Reshaping a minibinder for a bacterial cyclic nucleotide-binding domain

The binder covers a mostly helical surface of a bacterial cyclic nucleotide-binding domain-containing protein, where exposed hydrophobic side chains lie among arginines and lysines. It has 91 residues and meets this surface mainly through its first and third helices. All structures and binding outcomes here are computed predictions, not experimental measurements.

Target sequence: MNTAKELAENSLFRDLDKDGLAAFAGIAQEVSFGPEEVVYEAATAGDSFFVIVEGQFRVQVIDEHNDEVTVATLKVGSAFGEMEVLGNMNRTAAVVSEVDSRCYRFDASRTLELLKRNNNVAAIFYRQVCRELIQRLKSTTRNMGYFKSRAI

Starting binder: MRRFRFEDLDTSGFSPEMVEAVRSLLEVMDEEGVPEEAEEAAEEFLRKVARSGVQDPLVFFEGFIVNLASFEGNPDFEPPEDFLDEIFRRR

Folding the sequences together gives this model.
Amino acid sequence: MNTAKELAENSLFRDLDKDGLAAFAGIAQEVSFGPEEVVYEAATAGDSFFVIVEGQFRVQVIDEHNDEVTVATLKVGSAFGEMEVLGNMNRTAAVVSEVDSRCYRFDASRTLELLKRNNNVAAIFYRQVCRELIQRLKSTTRNMGYFKSRAI
Amino acid sequence: MRRFRFEDLDTSGFSPEMVEAVRSLLEVMDEEGVPEEAEEAAEEFLRKVARSGVQDPLVFFEGFIVNLASFEGNPDFEPPEDFLDEIFRRR
């Protein structure tokens, strides 16, 4: 098991060179979740992000009837929570582990420190985050009857 | 169908680092194809950056992420004029 090797397989880190991967590996914390374990709730602080290396997760929002609605499923190779860390925003949805799962967790403060200290790493990483955001916008469905302020 | 290019911005006030950051983002936008419903939001953001005097690439990227992530959650979202000043203040 090599943390940098596992990170390199995730889309967020795909364009980083060896030194950039090592820098992120140095601040990565391995965490595990069981089935139905809540990783975080909506409206909580975006204090970390996660890279999925095993298992899968669902993204949930609460609708107007106070019912949980799954709006996405996240699998190996995906990440979540990075937008709230980089944008200094609260969580917009809950994330729940569906099965036995494993992630690398990255503290917001340590991530931002890393990015401040290495402009080349930061430029590459932010560029990839922007790419993923655009890809997500392309796949997002817009419903004319819904003005979703709390959707993903 | 791409319409917005680096030459469409008044970049005379940008540092070399800002020029590189903006060009890098525009390359990503062109490669991926910003969806039609988000094109105006992305263009308006870039014009706000050009007016803002921001010289820190990290503030620029953070601003883009916040702008588009907010638009994703609310297509009527329009960042306030002092949006980038607020992000800069946090750093």

Every swap is in the binder, and each variant is compared with the working design, the best one so far.

Might E62K, in helix 3, make this a weaker binder? Result: yes, it is predicted to be weaker. The glutamate only grazes target L86, G87 and N88, and the lysine rests against G87. Reversing the charge may be unwelcome on a surface already rich in positive side chains. E62 stays.

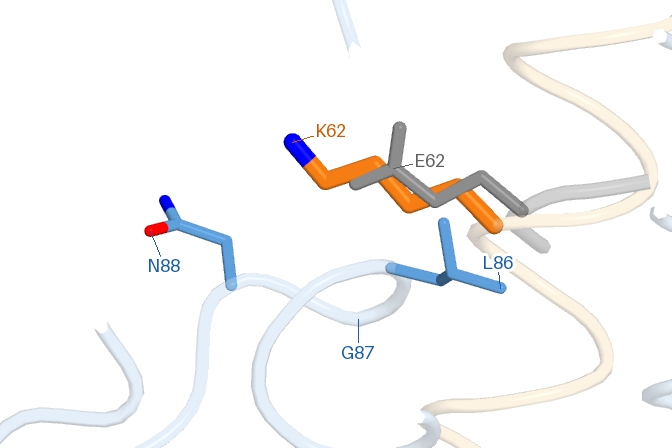
E62K beside target L86, G87 and N88, with the old side chain gray, the new one orange and target residues blue. Only one of the repeated predictions is pictured each time, with dashes for its possible hydrogen bonds; the text follows the consensus of the predictions, so the two can differ.

What impact does R90F, in helix 4, have on binding strength? Result: predicted strength is essentially unaffected. The arginine brushes target G87 and N88, and the phenylalanine brushes only N88. This position seems too peripheral for an aromatic ring to help, and the swap is not kept.

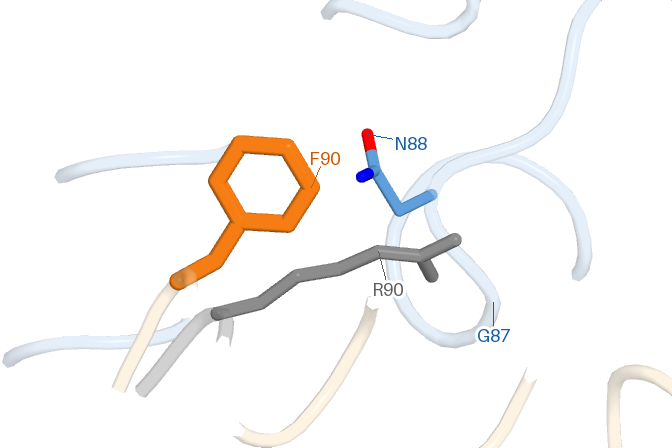
R90F with target G87 and N88.

F71S, in helix 3, would impair recognition of the target: true? Result: true, predicted recognition is severely impaired. The phenylalanine has only slight contact with target L137, and the serine has no lasting contact. Binder F61 gains target C130, but binder F64 loses target I134 and binder E72 loses its salt bridge to target R136. The ring may therefore support its neighbours. F71 stays.

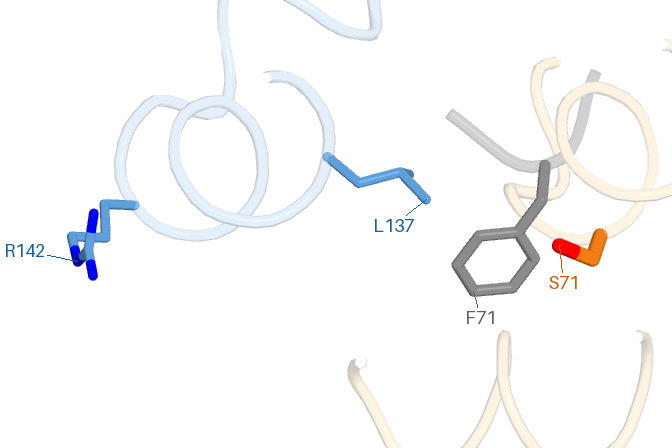
F71S with target L137 and R142.

If the binder carried E72Y in helix 3, would binding get stronger? Result: no, it is expected to weaken. The glutamate forms a salt bridge with target R136, hydrogen-bonds to T140 and touches L137. Tyrosine lies against target L133, R136 and L137 but makes neither polar link, and the added packing apparently cannot compensate. E72 stays.

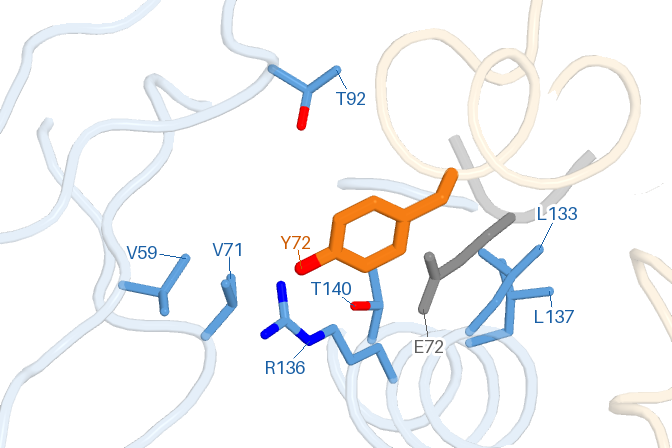
E72Y with target residues including L133, R136, L137 and T140.

True or false: does E62Q strengthen binding? Result: false; modelled binding gets weaker. Where glutamate makes only glancing contact, glutamine hydrogen-bonds to the backbone of target L86 and to Y126, and also leans on Y126. Since the two side chains are similar in size, the lost negative charge is a plausible cause. The working design is unchanged.

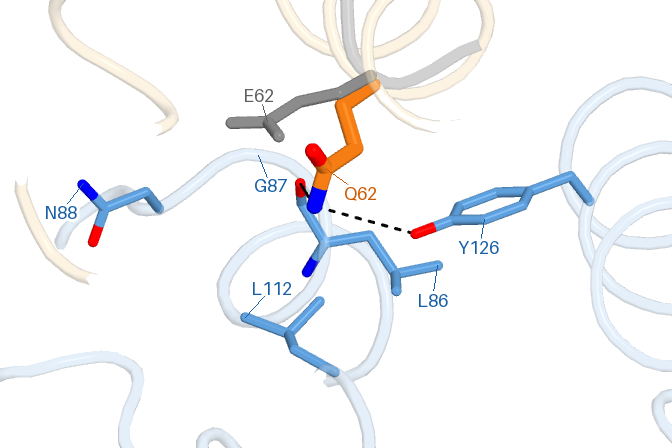
E62Q with target residues including L86, G87, N88 and Y126.

Does binding drop in the E32K/E72A variant? Result: yes, it is predicted to drop sharply. In helix 1, E32 sits against target R131, I134 and Q135, with a salt bridge to R131 and hydrogen bonds to Q135 and, through backbone, K138. E72 supplies the bridge to target R136. The variant cannot be placed reliably on the target, so its contacts are unknown. Removing two arginine partners probably hurts, though neither swap can be blamed alone. Both are discarded.

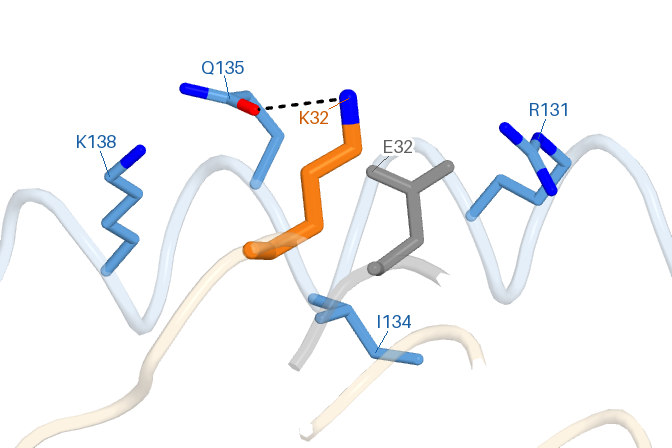
The E32K swap of E32K/E72A, with target R131, I134, Q135 and K138.

Might E62Y make this a weaker binder? Result: yes, far weaker in the prediction. Tyrosine replaces the glutamate's light touch with packing against target L86 and Y126 and a hydrogen bond to the L86 backbone, but the binder shifts. Binder E27 and E31 lose their salt bridges to target R127, although binder E32 gains one to target K138. Binder L58 trades target K116 for A122. The bulk may compound the loss of charge, and E62 stays.

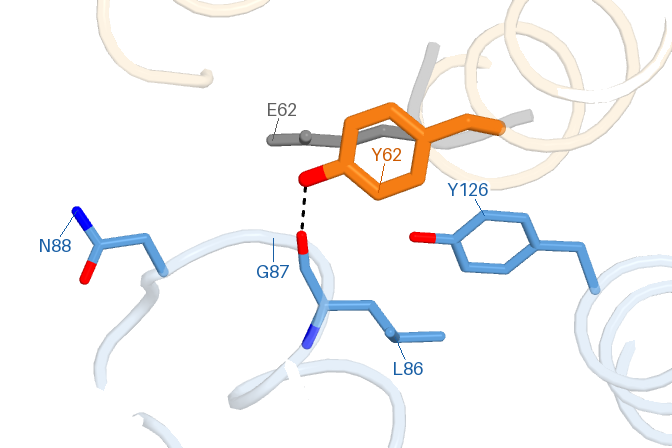
E62Y with target L86, G87, N88 and Y126.

How does P35I, in the loop after helix 1, affect binding strength? Result: computed strength decreases greatly. Proline nestles against target L137 and K138, whereas isoleucine keeps no consistent contact. The binder moves: its E32 and V34 make new contacts, but its E27 and E72 lose their links to target R127 and T140, respectively. Proline's rigid ring may hold the loop in shape, and it is retained.

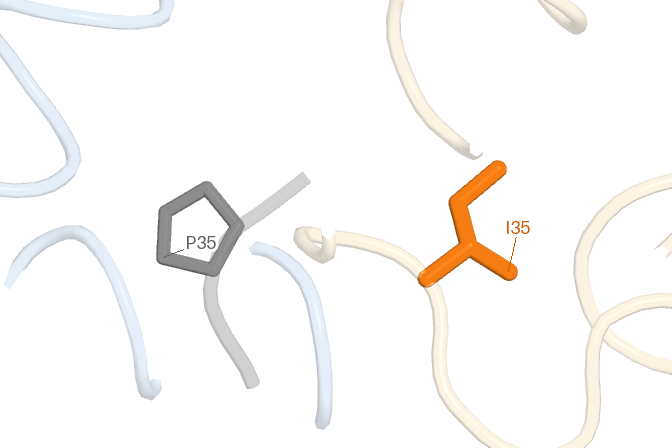
P35I, with the old binder laid onto the new pose and no target residue near enough to draw.

I65L, in helix 3, would impair recognition: true? Result: true, and the predicted loss is large. Leucine keeps isoleucine's contacts with target L86 and Y126 and adds V129, C130 and L133. However, binder P35 loses target L137 and binder F64 loses target I134. Moving the side chain's branch point may disturb the surrounding fit, so more contacts need not mean a better design. I65 stays.

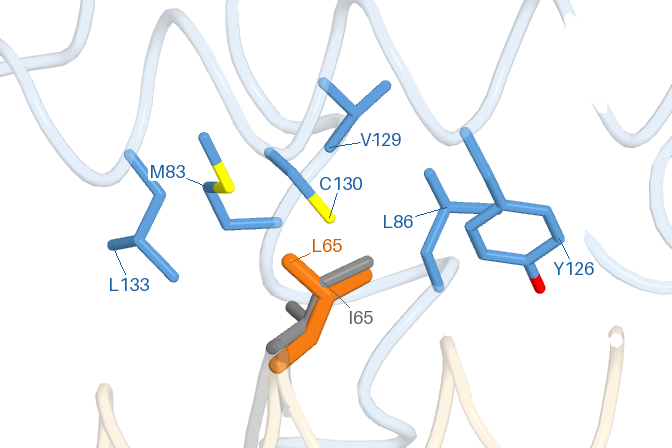
I65L with target M83, L86, Y126, V129, C130 and L133.

If the binder carried E62V/N74D, would binding get stronger? Result: no, it is expected to weaken greatly. Valine touches target Y126, which the glutamate does not, while loop position 74 has no stable target contact as either residue. Binder E72 loses its bridge to target R136. The result fits the other losses at position 62, but N74D may contribute. Neither swap is kept.

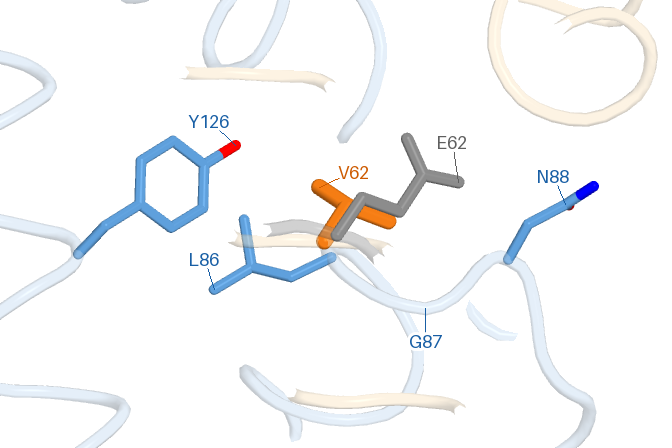
The E62V swap of E62V/N74D, with target L86, G87, N88 and Y126.

True or false: does E32I/E72R strengthen binding? Result: false; modelled binding gets much weaker. I32 preserves the packing and backbone hydrogen bond but lacks the polar links to target R131 and Q135. R72 touches target R136 and L137, putting like charges together where a salt bridge stood, and has no hydrogen bond to T140. Both bridges to target R127 also vanish. Lost charge pairing is the likely cause, though the swaps cannot be separated. Both are dropped.

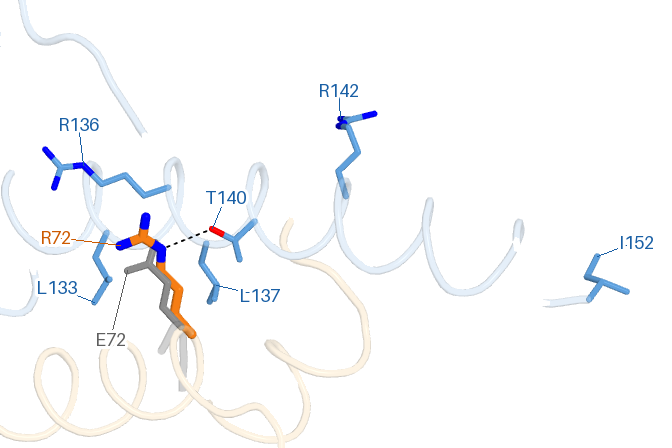
The E72R swap of E32I/E72R, with target residues including R136, L137 and T140.

Does binding drop in the R90K variant? Result: no, it is predicted to hold steady. Lysine keeps the positive charge and skims target N88 while losing G87, and binder P35 gains target T141. Position 90 again appears tolerant, and the starting binder remains the working design.

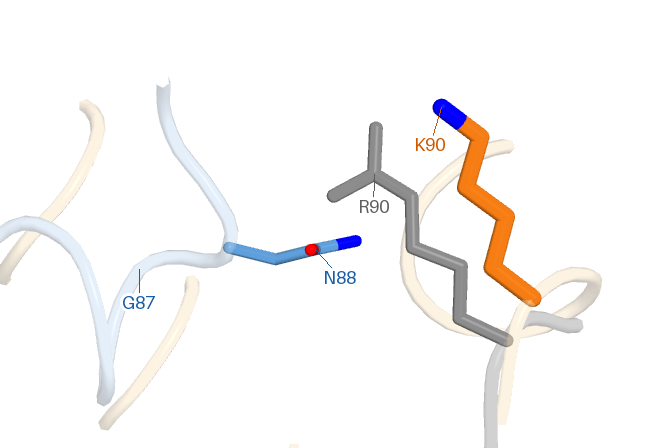
R90K with target G87 and N88.

Might L58H, in helix 3, make this a weaker binder? Result: no, it is predicted to be stronger. Leucine contacts target K116 and Y126, while histidine contacts L115 and Y126. Binder S24, F61 and I65 gain contacts with target R127, C130 and M83, respectively, though binder F64 loses target I134. A flat, polar ring may suit this partly polar edge and let the helix settle. L58H enters the working design.

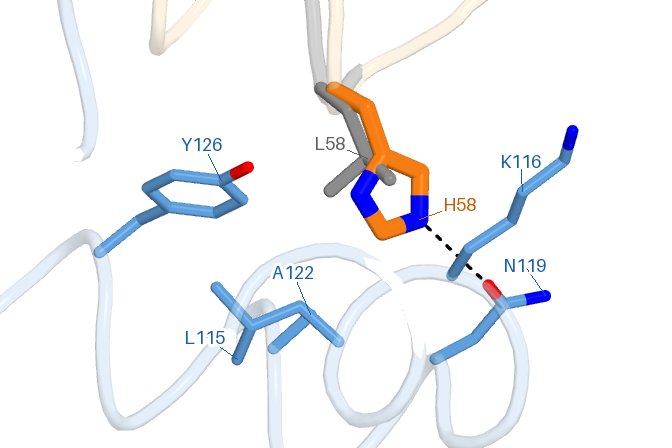
L58H with target L115, K116, N119, A122 and Y126.

What impact does L68M/A69M, in helix 3, have on binding strength? Result: predicted strength increases. M68 keeps leucine's contacts with target L133 and L137. A69 touches only target M89, whereas M69 reaches M83, M89, T92, L133 and R136. Binder N74 gains a hydrogen bond to the target T92 backbone, while binder E72 loses its bond to target T140. Flexible methionine plausibly fills a hydrophobic space that alanine leaves open, but the gain belongs to the pair. Both are carried forward.

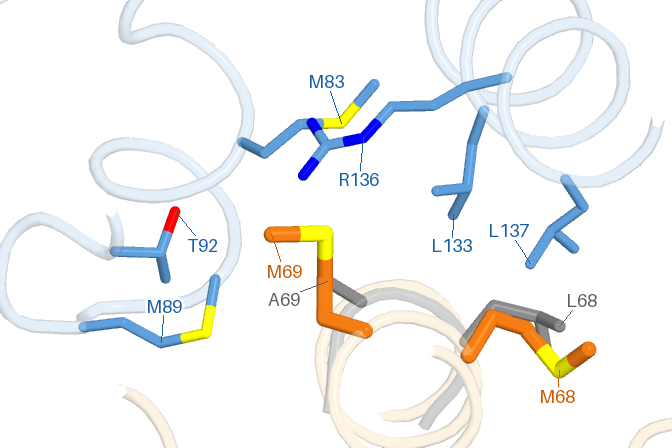
L68M/A69M with target M83, M89, T92, L133, R136 and L137.

G73A, at the end of helix 3, would impair recognition: true? Result: not true; recognition is expected to improve. Glycine makes a backbone hydrogen bond to target F147, and alanine has no persistent target contact. Elsewhere, binder E72 regains target T140, binder H58 hydrogen-bonds to target N119 and binder E37 meets target T141, while some packing is lost. The local contacts do not explain the gain; alanine may stabilize the helix. G73A is kept.

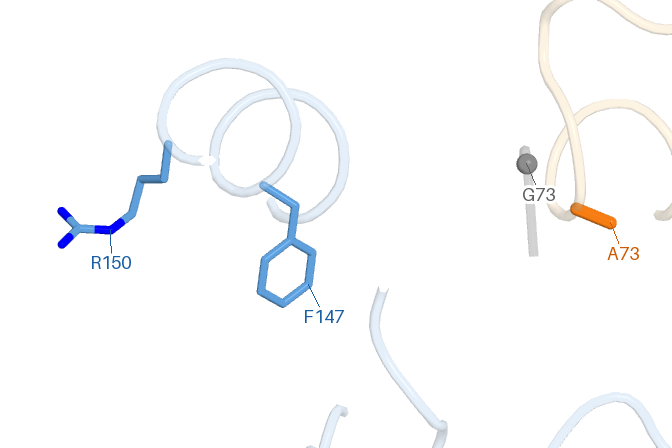
G73A with target F147 and R150.

The best design overall carries L58H/L68M/A69M/G73A. It is predicted to bind far better than the starting binder, with a confidently modelled interface.

Final binder: MRRFRFEDLDTSGFSPEMVEAVRSLLEVMDEEGVPEEAEEAAEEFLRKVARSGVQDPHVFFEGFIVNMMSFEANPDFEPPEDFLDEIFRRR

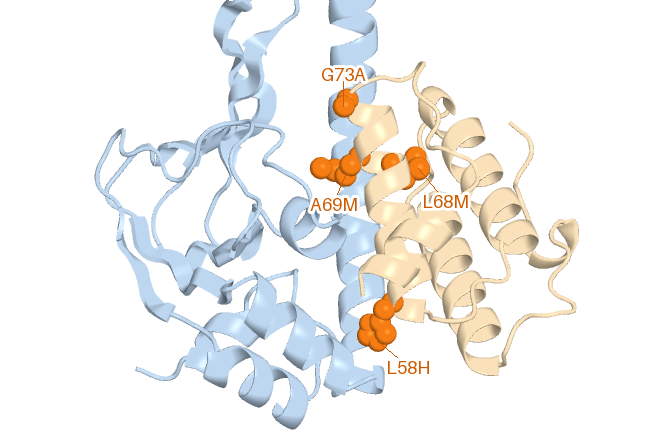
The whole final complex, with the target pale blue, the binder pale orange and side chains that differ from the start as orange spheres.

The predictions favor a hydrophobic centre bordered by acids. Binder F61, F64, I65, M68 and M69 cover target M83, L86, M89, Y126, C130, L133 and L137, with isoleucine preferred to leucine at 65 and the methionines favored as a pair. Binder E27, E31, E32 and E72 answer target R127, R131 and R136. Histidine suits position 58, beside target N119 and Y126, and alanine suits 73, while 90 accepts either substitute tried. The models argue against removing the interface glutamates, against losing P35's rigid ring, and against replacing E62 or F71 merely because they make little direct contact.